Interviewer: The target is an AraC-type arabinose-binding/dimerisation domain-containing protein from Paenibacillaceae.

Target sequence: MQTYDLNNHLESAPKHIGALMGFERTKVLQLQLRAGAFVPEHDTDADVLIIVQKGTAVFDFSGKQVELTPQTLLHMPPLEKHSVRALDEDVEMVVIRIER

Starting minibinder sequence: MLEEIEELIKSLRKIRVFIDSIFFKYFFRSPGDEEKVIELYNEISRKLDKIERKLIAIEKKLKNQ

Folding the sequences together gives this model.
Amino acid sequence: MQTYDLNNHLESAPKHIGALMGFERTKVLQLQLRAGAFVPEHDTDADVLIIVQKGTAVFDFSGKQVELTPQTLLHMPPLEKHSVRALDEDVEMVVIRIER
Amino acid sequence: MLEEIEELIKSLRKIRVFIDSIFFKYFFRSPGDEEKVIELYNEISRKLDKIERKLIAIEKKLKNQ
Repeated sequence: MQTYDLNNHLESAPKHIGALMGFERTKVLQLQLRAGAFVPEHDTDADVLIIVQKGTAVFDFSGKQVELTPQTLLHMPPLEKHSVRALDEDVEMVVIRIER
Repeated sequence: MLEEIEELIKSLRKIRVFIDSIFFKYFFRSPGDEEKVIELYNEISRKLDKIERKLIAIEKKLKNQ
């Protein structure tokens, strides 16, 4: 078994994406946003699970906004367009990408 | 001088939005060598952040004079 530390990288950059690990069709990424930062609209050809460790992330799905907190789990199917932003505090997320 | 610094900060922020649009769109649509592309993105992001921080510091000094 292996453990992976979820270190904060936002002192040196307003956005951080990092590869944590992967196996088979699964990739686990770290995504962190300073307050006010955002990722522009995009999609992917994989299922995506998102868990927030700290802060609140706001996802926009073609005008529908969904808030993610540390008590929330998000699933997105392939090709669902979305953007994500941090509000008035930094956000730390783990992104699990699973190819079909 | 101050006006020019403010314009440079705005331009830098537009460049970051453009770079983010390219990298995040490419990352999640093409699962190839994600680690190498991620490393390149993070390096660019760190360099742009460093430049912006220096510009903001200069702007602050000029406003305090």

Designer: Every structure and outcome here is a computer prediction, not a laboratory measurement.

Interviewer: The first trial swaps the binder's arginine 29 to histidine and serine 45 to alanine. Is predicted binding diminished?

Designer: No, it is about the same. The starting design has no reliable placement on the target. In the variant, His29 hydrogen-bonds to target Asp43 and Ala45 grazes target residues 13 to 15, but neither swap is kept.

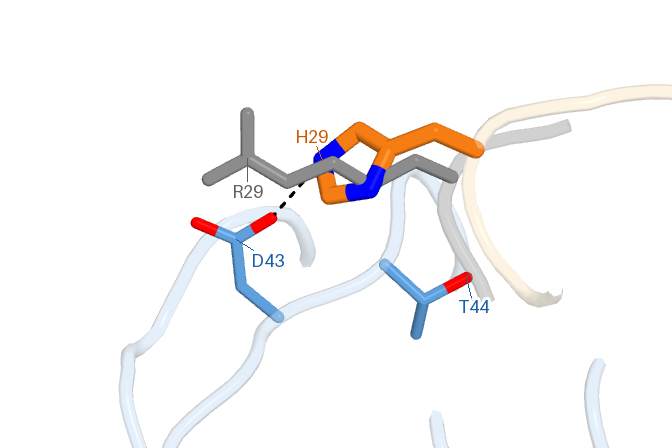
Arginine 29 to histidine near target Asp43 and Thr44, with the old side chain gray, the new one orange and target residues blue. Only one of the repeated predictions is pictured each time, with dashes for its possible hydrogen bonds; the description keeps to bonds found in a majority of the models.

Interviewer: Do phenylalanine 28 to methionine and aspartate 49 to asparagine make the modelled association less stable?

Designer: No, more stable, and this becomes the best design so far. The binder now has a defined position. Met28 makes a backbone hydrogen bond to target Arg97. Asn49, in the second helix, lies along target Ser12, Ala13 and Pro14, hydrogen-bonding to the Ser12 backbone and to target Arg34. An amide can donate hydrogen bonds as well as accept them, which may help, though either swap could explain the gain.

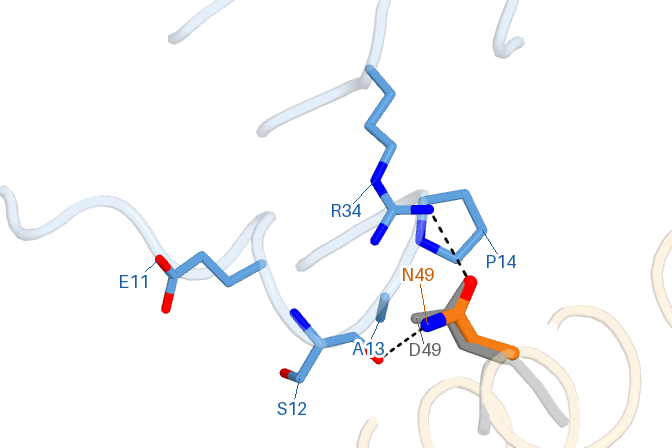
Aspartate 49 to asparagine, with target Ser12, Ala13, Pro14 and Arg34.

Interviewer: Say whether serine 21 to threonine with asparagine 49 to leucine hurts or helps.

Designer: It hurts predicted binding. Thr21 only brushes target Pro40, as serine does. Leu49 still rests against target Ala13 and Pro14, but loses both hydrogen bonds, which is the likelier cause. Binder Arg29 also loses its backbone bond to target Thr44.

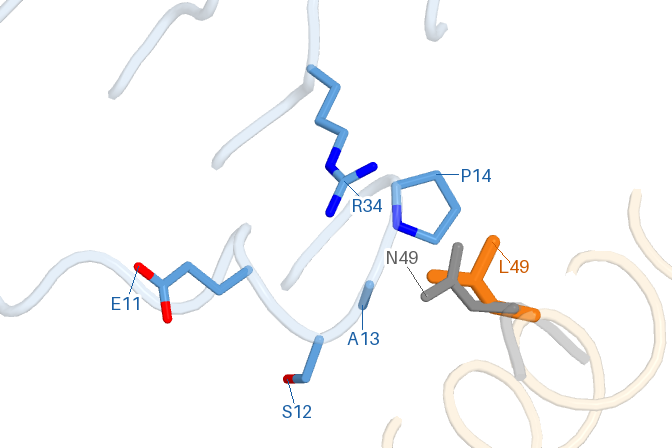
Asparagine 49 to leucine, with target Ser12, Ala13, Pro14 and Arg34.

Interviewer: Are phenylalanine 24 to tryptophan and lysine 25 to leucine bad news for binding?

Designer: Yes, predicted binding suffers. Phe24, in the first helix, nestles against target Ile17, Val39 and His42, while Lys25 skims target Glu41 and His42. The variant cannot be placed reliably. Tryptophan may be too large for that spot, but the lost lysine could matter too.

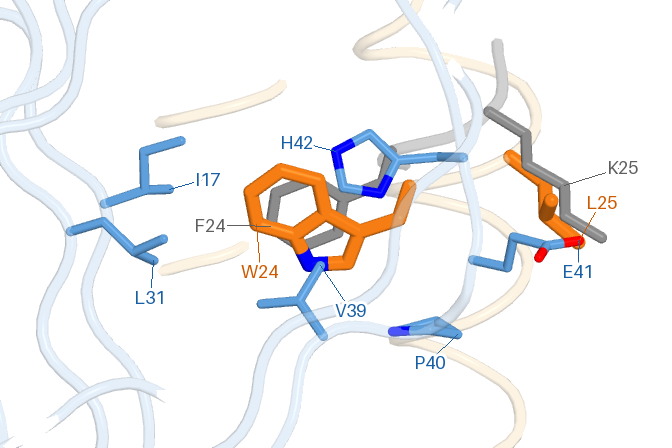
Phenylalanine 24 to tryptophan and lysine 25 to leucine, with target Ile17, Val39, Glu41 and His42.

Interviewer: Is binding diminished with phenylalanine 24 to methionine and isoleucine 38 to phenylalanine?

Designer: Yes, greatly, in the prediction. Both original residues touch target Ile17, and without them the binder's position becomes uncertain. Trading a flat ring for a flexible chain, and a compact branch for a ring, may spoil the fit even though everything stays hydrophobic.

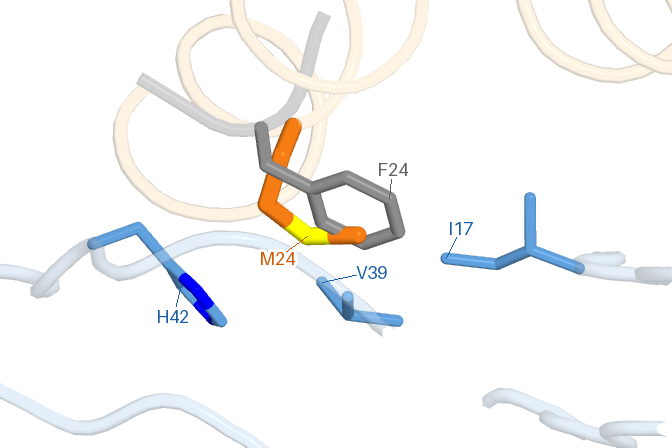
Phenylalanine 24 to methionine, with target Ile17, Val39 and His42.

Interviewer: Do lysine 25 to alanine and asparagine 42 to leucine destabilize the association?

Designer: Yes, it is predicted to be far less stable, with no dependable arrangement. Lys25 makes only light contact, but Asn42 hydrogen-bonds to the backbone of target Ile17. Leucine is similar in size yet cannot make that bond, a plausible reason for the drop.

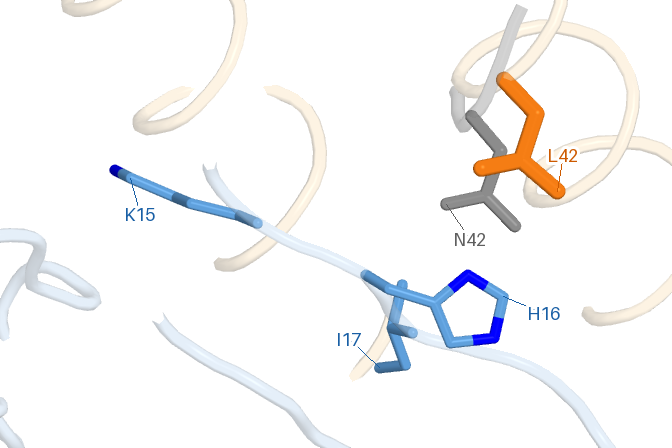
Asparagine 42 to leucine, with target Lys15, His16 and Ile17.

Interviewer: Do tyrosine 41 to methionine and asparagine 42 to glutamine help or hurt?

Designer: They hurt predicted binding badly, leaving the placement unresolved. Tyr41 leans on target Ile17, and methionine removes its ring. Glutamine keeps the amide of Asn42 but holds it one carbon farther out, perhaps too far for the same backbone bond.

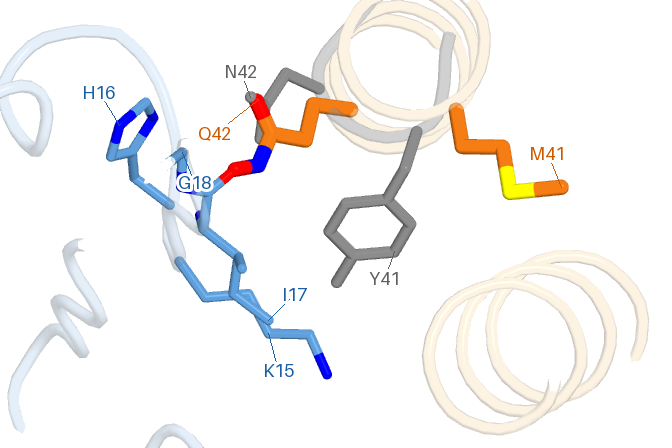
Tyrosine 41 to methionine and asparagine 42 to glutamine, with target Lys15 through Gly18.

Interviewer: Is it bad news to swap phenylalanine 24 to isoleucine and lysine 25 to proline?

Designer: Yes, modelled binding falls and the docking becomes uncertain. Isoleucine may not cover target Ile17, Val39 and His42 as the ring does, and proline can disrupt the helix carrying both residues.

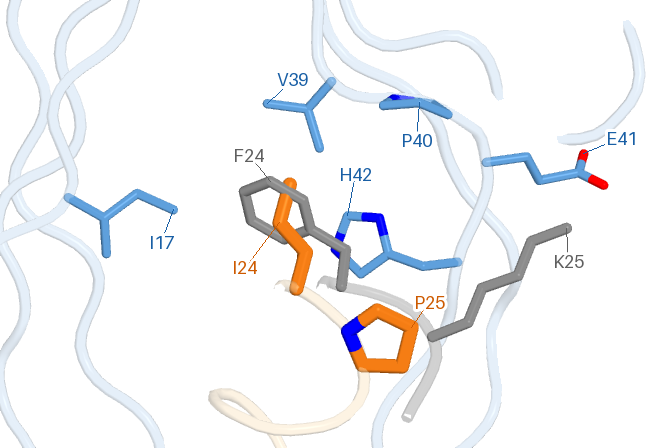
Phenylalanine 24 to isoleucine and lysine 25 to proline, with target Ile17 and Val39 through His42.

Interviewer: Does binding diminish with methionine 28 to leucine and asparagine 42 to serine?

Designer: Yes, it is predicted to weaken, and no clear placement emerges. Met28 bonds to target Arg97 through its backbone, which leucine shares, so that contact explains little. Serine may be too short to reach the target Ile17 backbone as Asn42 does.

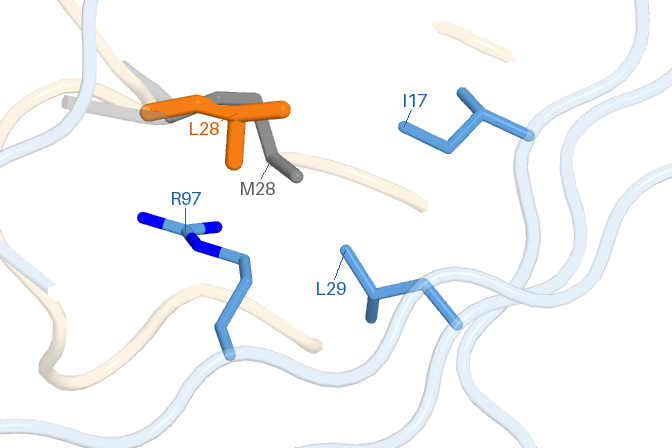
Methionine 28 to leucine, with target Ile17, Leu29 and Arg97.

Interviewer: Do tyrosine 41 to tryptophan and arginine 46 to glutamine make the association less stable?

Designer: No, it is computed to be more stable, and both swaps enter the best design so far. Where tyrosine touches only target Ile17, Trp41 spreads across Lys15, His16 and Ile17. Gln46 meets target Ser12 just as arginine does. Binder Val17 and Ser21 gain packing against target Phe38 and Pro40 respectively, though binder Arg29 loses its bond to target Thr44. The broader ring covering that strand is the likelier contributor, but it isn't tested alone.

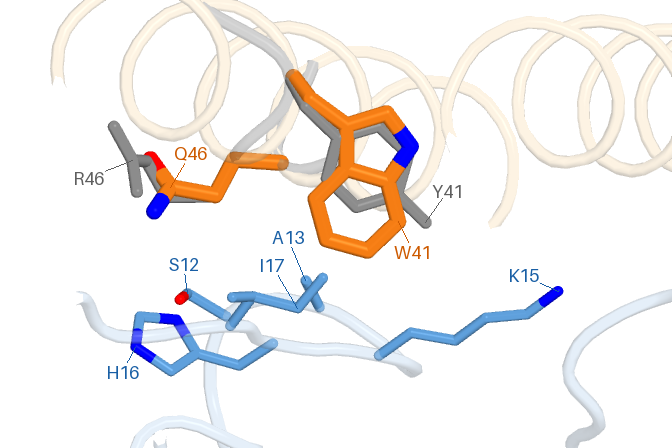
Tyrosine 41 to tryptophan and arginine 46 to glutamine, with target Ser12, Ala13, Lys15, His16 and Ile17.

Interviewer: Say whether aspartate 20 to glutamine with serine 45 to methionine hurts or helps.

Designer: It hurts greatly in the prediction, and the binder loses its defined position. Asp20 touches target Pro40 and forms a salt bridge with target Lys15, which neutral glutamine cannot do. Ser45 sits just off target residues 13 to 15, where methionine may lack room.

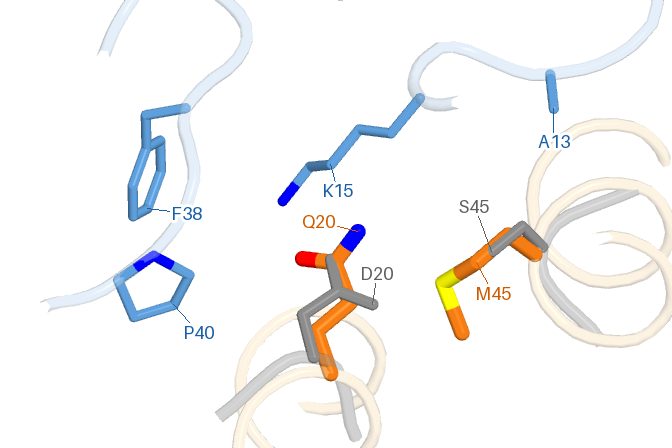
Aspartate 20 to glutamine and serine 45 to methionine, laid onto the earlier design's pose, with target Ala13, Lys15, Phe38 and Pro40.

Interviewer: Are phenylalanine 23 to histidine and lysine 25 to glutamate bad news?

Designer: Yes, predicted binding drops sharply, with no trustworthy placement. Phe23 presses on target Ile17, which probably suits a polar ring less well. Lys25 now rests against target His42, and glutamate would put negative charge near target Glu41.

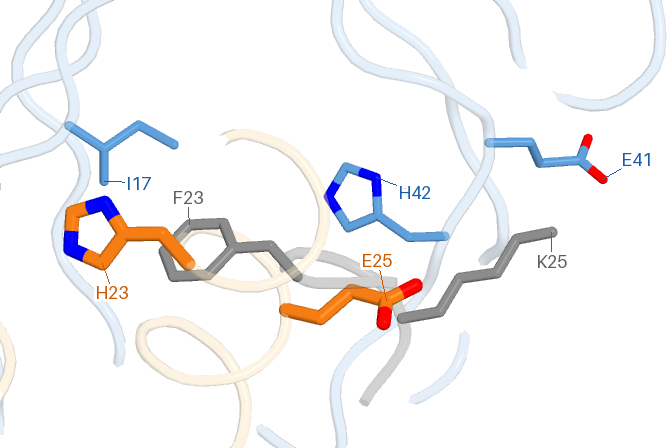
Phenylalanine 23 to histidine and lysine 25 to glutamate, with target Ile17, Glu41 and His42.

Interviewer: Is binding diminished by glutamine 46 to methionine and asparagine 49 to glutamine?

Designer: Yes, the predicted loss is large, and the arrangement becomes unclear. Both original residues contact target Ser12. Asn49 bridges that residue's backbone and target Arg34, and a longer amide may miss that geometry.

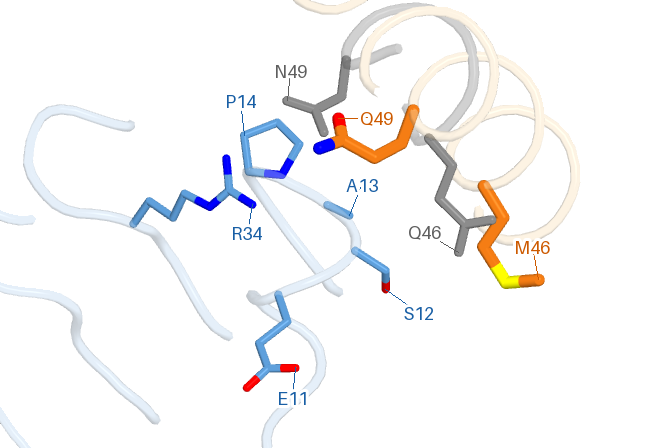
Glutamine 46 to methionine and asparagine 49 to glutamine, with target Glu11 through Pro14 and Arg34.

Interviewer: Do serine 30 to asparagine and proline 31 to glycine, in the binder's loop, destabilize the association?

Designer: Yes, the modelled complex is far less stable. Ser30 grazes target Asp45 and Arg97, whereas Asn30 finds no lasting partner. Pro31 fits against target Ala46 and Arg97, but Gly31 only skims target Glu99. Binder Glu35 gains contact with target Ala19, yet binder Arg29 loses its backbone bond to target Asp45, and the packing on target Phe38 and Pro40 gained earlier goes. Proline's rigidity may be what holds this loop in shape.

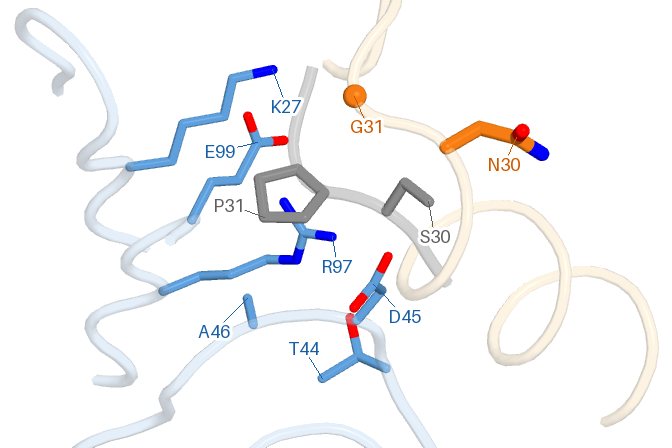
Serine 30 to asparagine and proline 31 to glycine, with target Asp45, Ala46, Arg97 and Glu99.

Interviewer: Do proline 31 to aspartate and asparagine 49 to glutamate help or hurt?

Designer: They hurt predicted binding severely. Glu49 forms a salt bridge with target Arg34 and still touches Pro14, but gives up the bond to target Ser12. Asp31 keeps none of proline's contacts. Binder Ser30 and Glu34 pick up target Glu99 and Lys27 respectively, while binder Arg29 and Gly32 lose backbone bonds to target Asp45 and Lys27. The new contacts apparently don't make up for the old.

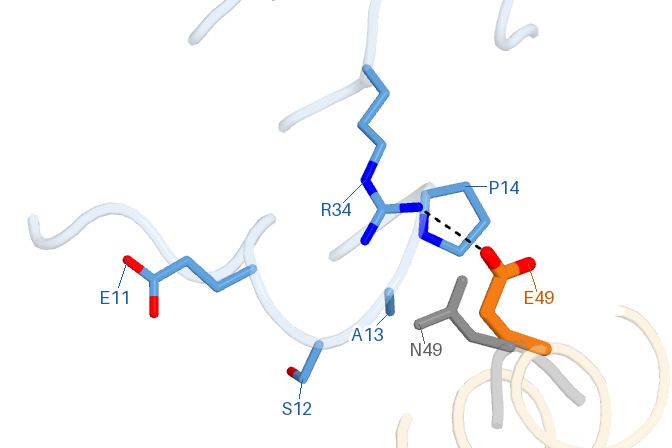
Asparagine 49 to glutamate, with target Ser12, Ala13, Pro14 and Arg34.

Interviewer: Are proline 31 to glutamate and glutamate 34 to aspartate bad news?

Designer: Yes, computed binding suffers heavily, and the placement is uncertain. The proline ring against target Ala46 and Arg97 is gone again. Glu34 forms a salt bridge with target Arg97, and aspartate keeps the charge but may lack the reach.

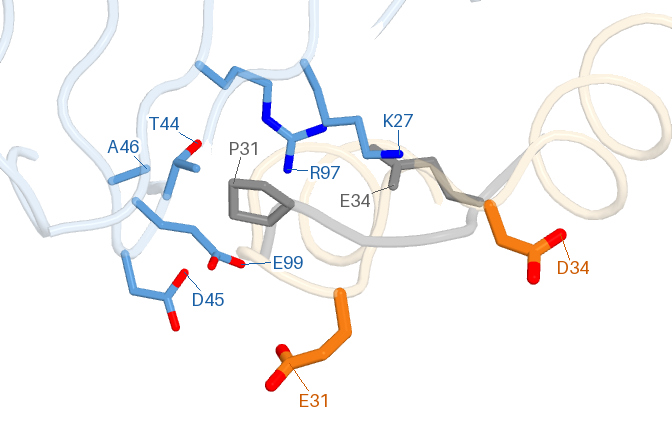
Proline 31 to glutamate and glutamate 34 to aspartate, laid onto the earlier design's pose, with target Lys27, Ala46, Arg97 and Glu99.

Interviewer: Does binding diminish with isoleucine 38 to phenylalanine and asparagine 49 to glutamine?

Designer: Yes, predicted binding is much weaker, with no settled position. A ring may crowd the spot where Ile38 meets target Ile17, and glutamine may overshoot the hydrogen bonds of Asn49. Each swap also appears in an earlier losing pair, so the blame can't be divided.

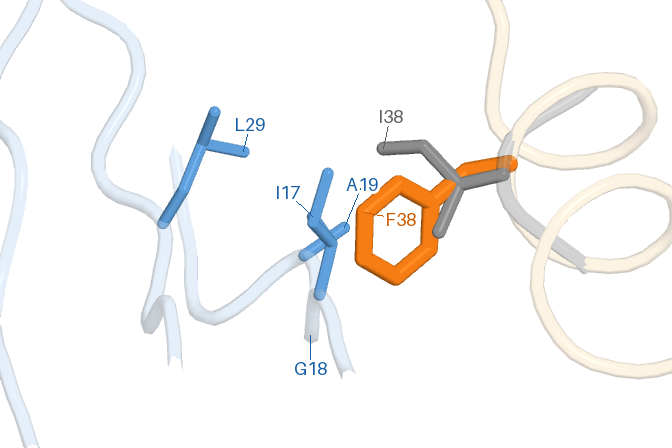
Isoleucine 38 to phenylalanine, laid onto the earlier design's pose, with target Ile17, Gly18, Ala19 and Leu29.

Interviewer: Do arginine 16 to glutamine and serine 45 to threonine make the association less stable?

Designer: No, it is predicted to be more stable, and both are kept. Arg16 lies against target Pro14, whereas Gln16 only brushes target Lys15. Thr45 now packs against Pro14, which serine merely grazes. The added methyl may fill a small gap, and removing a positive charge near target Lys15 may also help. The gain comes despite lost packing between binder Asp20, Ser21 and Gln46 and target Lys15, Pro40 and Ser12 respectively.

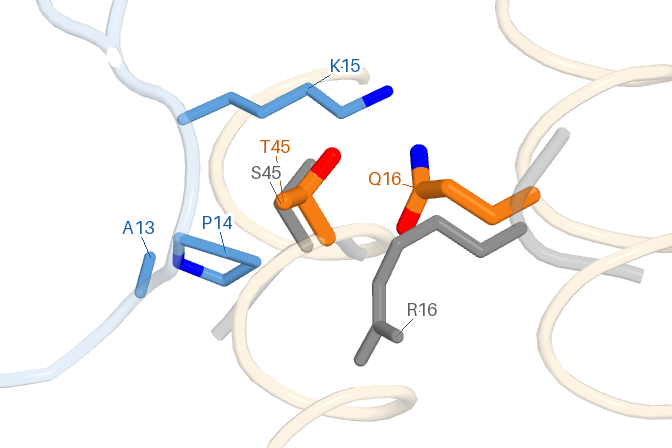
Arginine 16 to glutamine and serine 45 to threonine, with target Ala13, Pro14 and Lys15.

Interviewer: Which design is best overall?

Designer: That last one, which carries Gln16, Met28, Trp41, Thr45, Gln46 and Asn49. It has a confidently modelled interface and is predicted to bind far better than the start.

Final sequence: MLEEIEELIKSLRKIQVFIDSIFFKYFMRSPGDEEKVIELWNEITQKLNKIERKLIAIEKKLKNQ

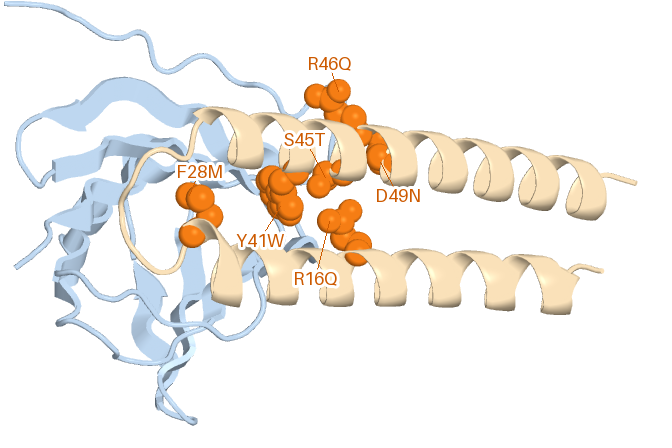
The final complex, with the target pale blue, the binder pale orange and side chains that differ from the start as orange spheres.

Interviewer: What does this target want from a binder?

Designer: The predictions favor hydrophobic cover around target Ile17, from binder Phe23, Phe24, Ile38 and a broad ring such as Trp41, with a small side chain like Thr45 against target Pro14. They favor short amides at binder positions 42 and 49, bonding to the target backbone at Ile17 and Ser12. Binder Asp20, Arg29 and Glu34 supply opposite charges for target Lys15, Asp43 and Arg97, while Pro31 and backbone bonds from Met28, Arg29 and Gly32 appear to anchor the loop region.

They disfavor lengthening either asparagine or removing its amide, adding bulk at binder position 38 or a long chain at 45, and replacing binder Phe24, Lys25 or Pro31. Since every trial pairs two swaps, each of these single-position preferences remains an inference.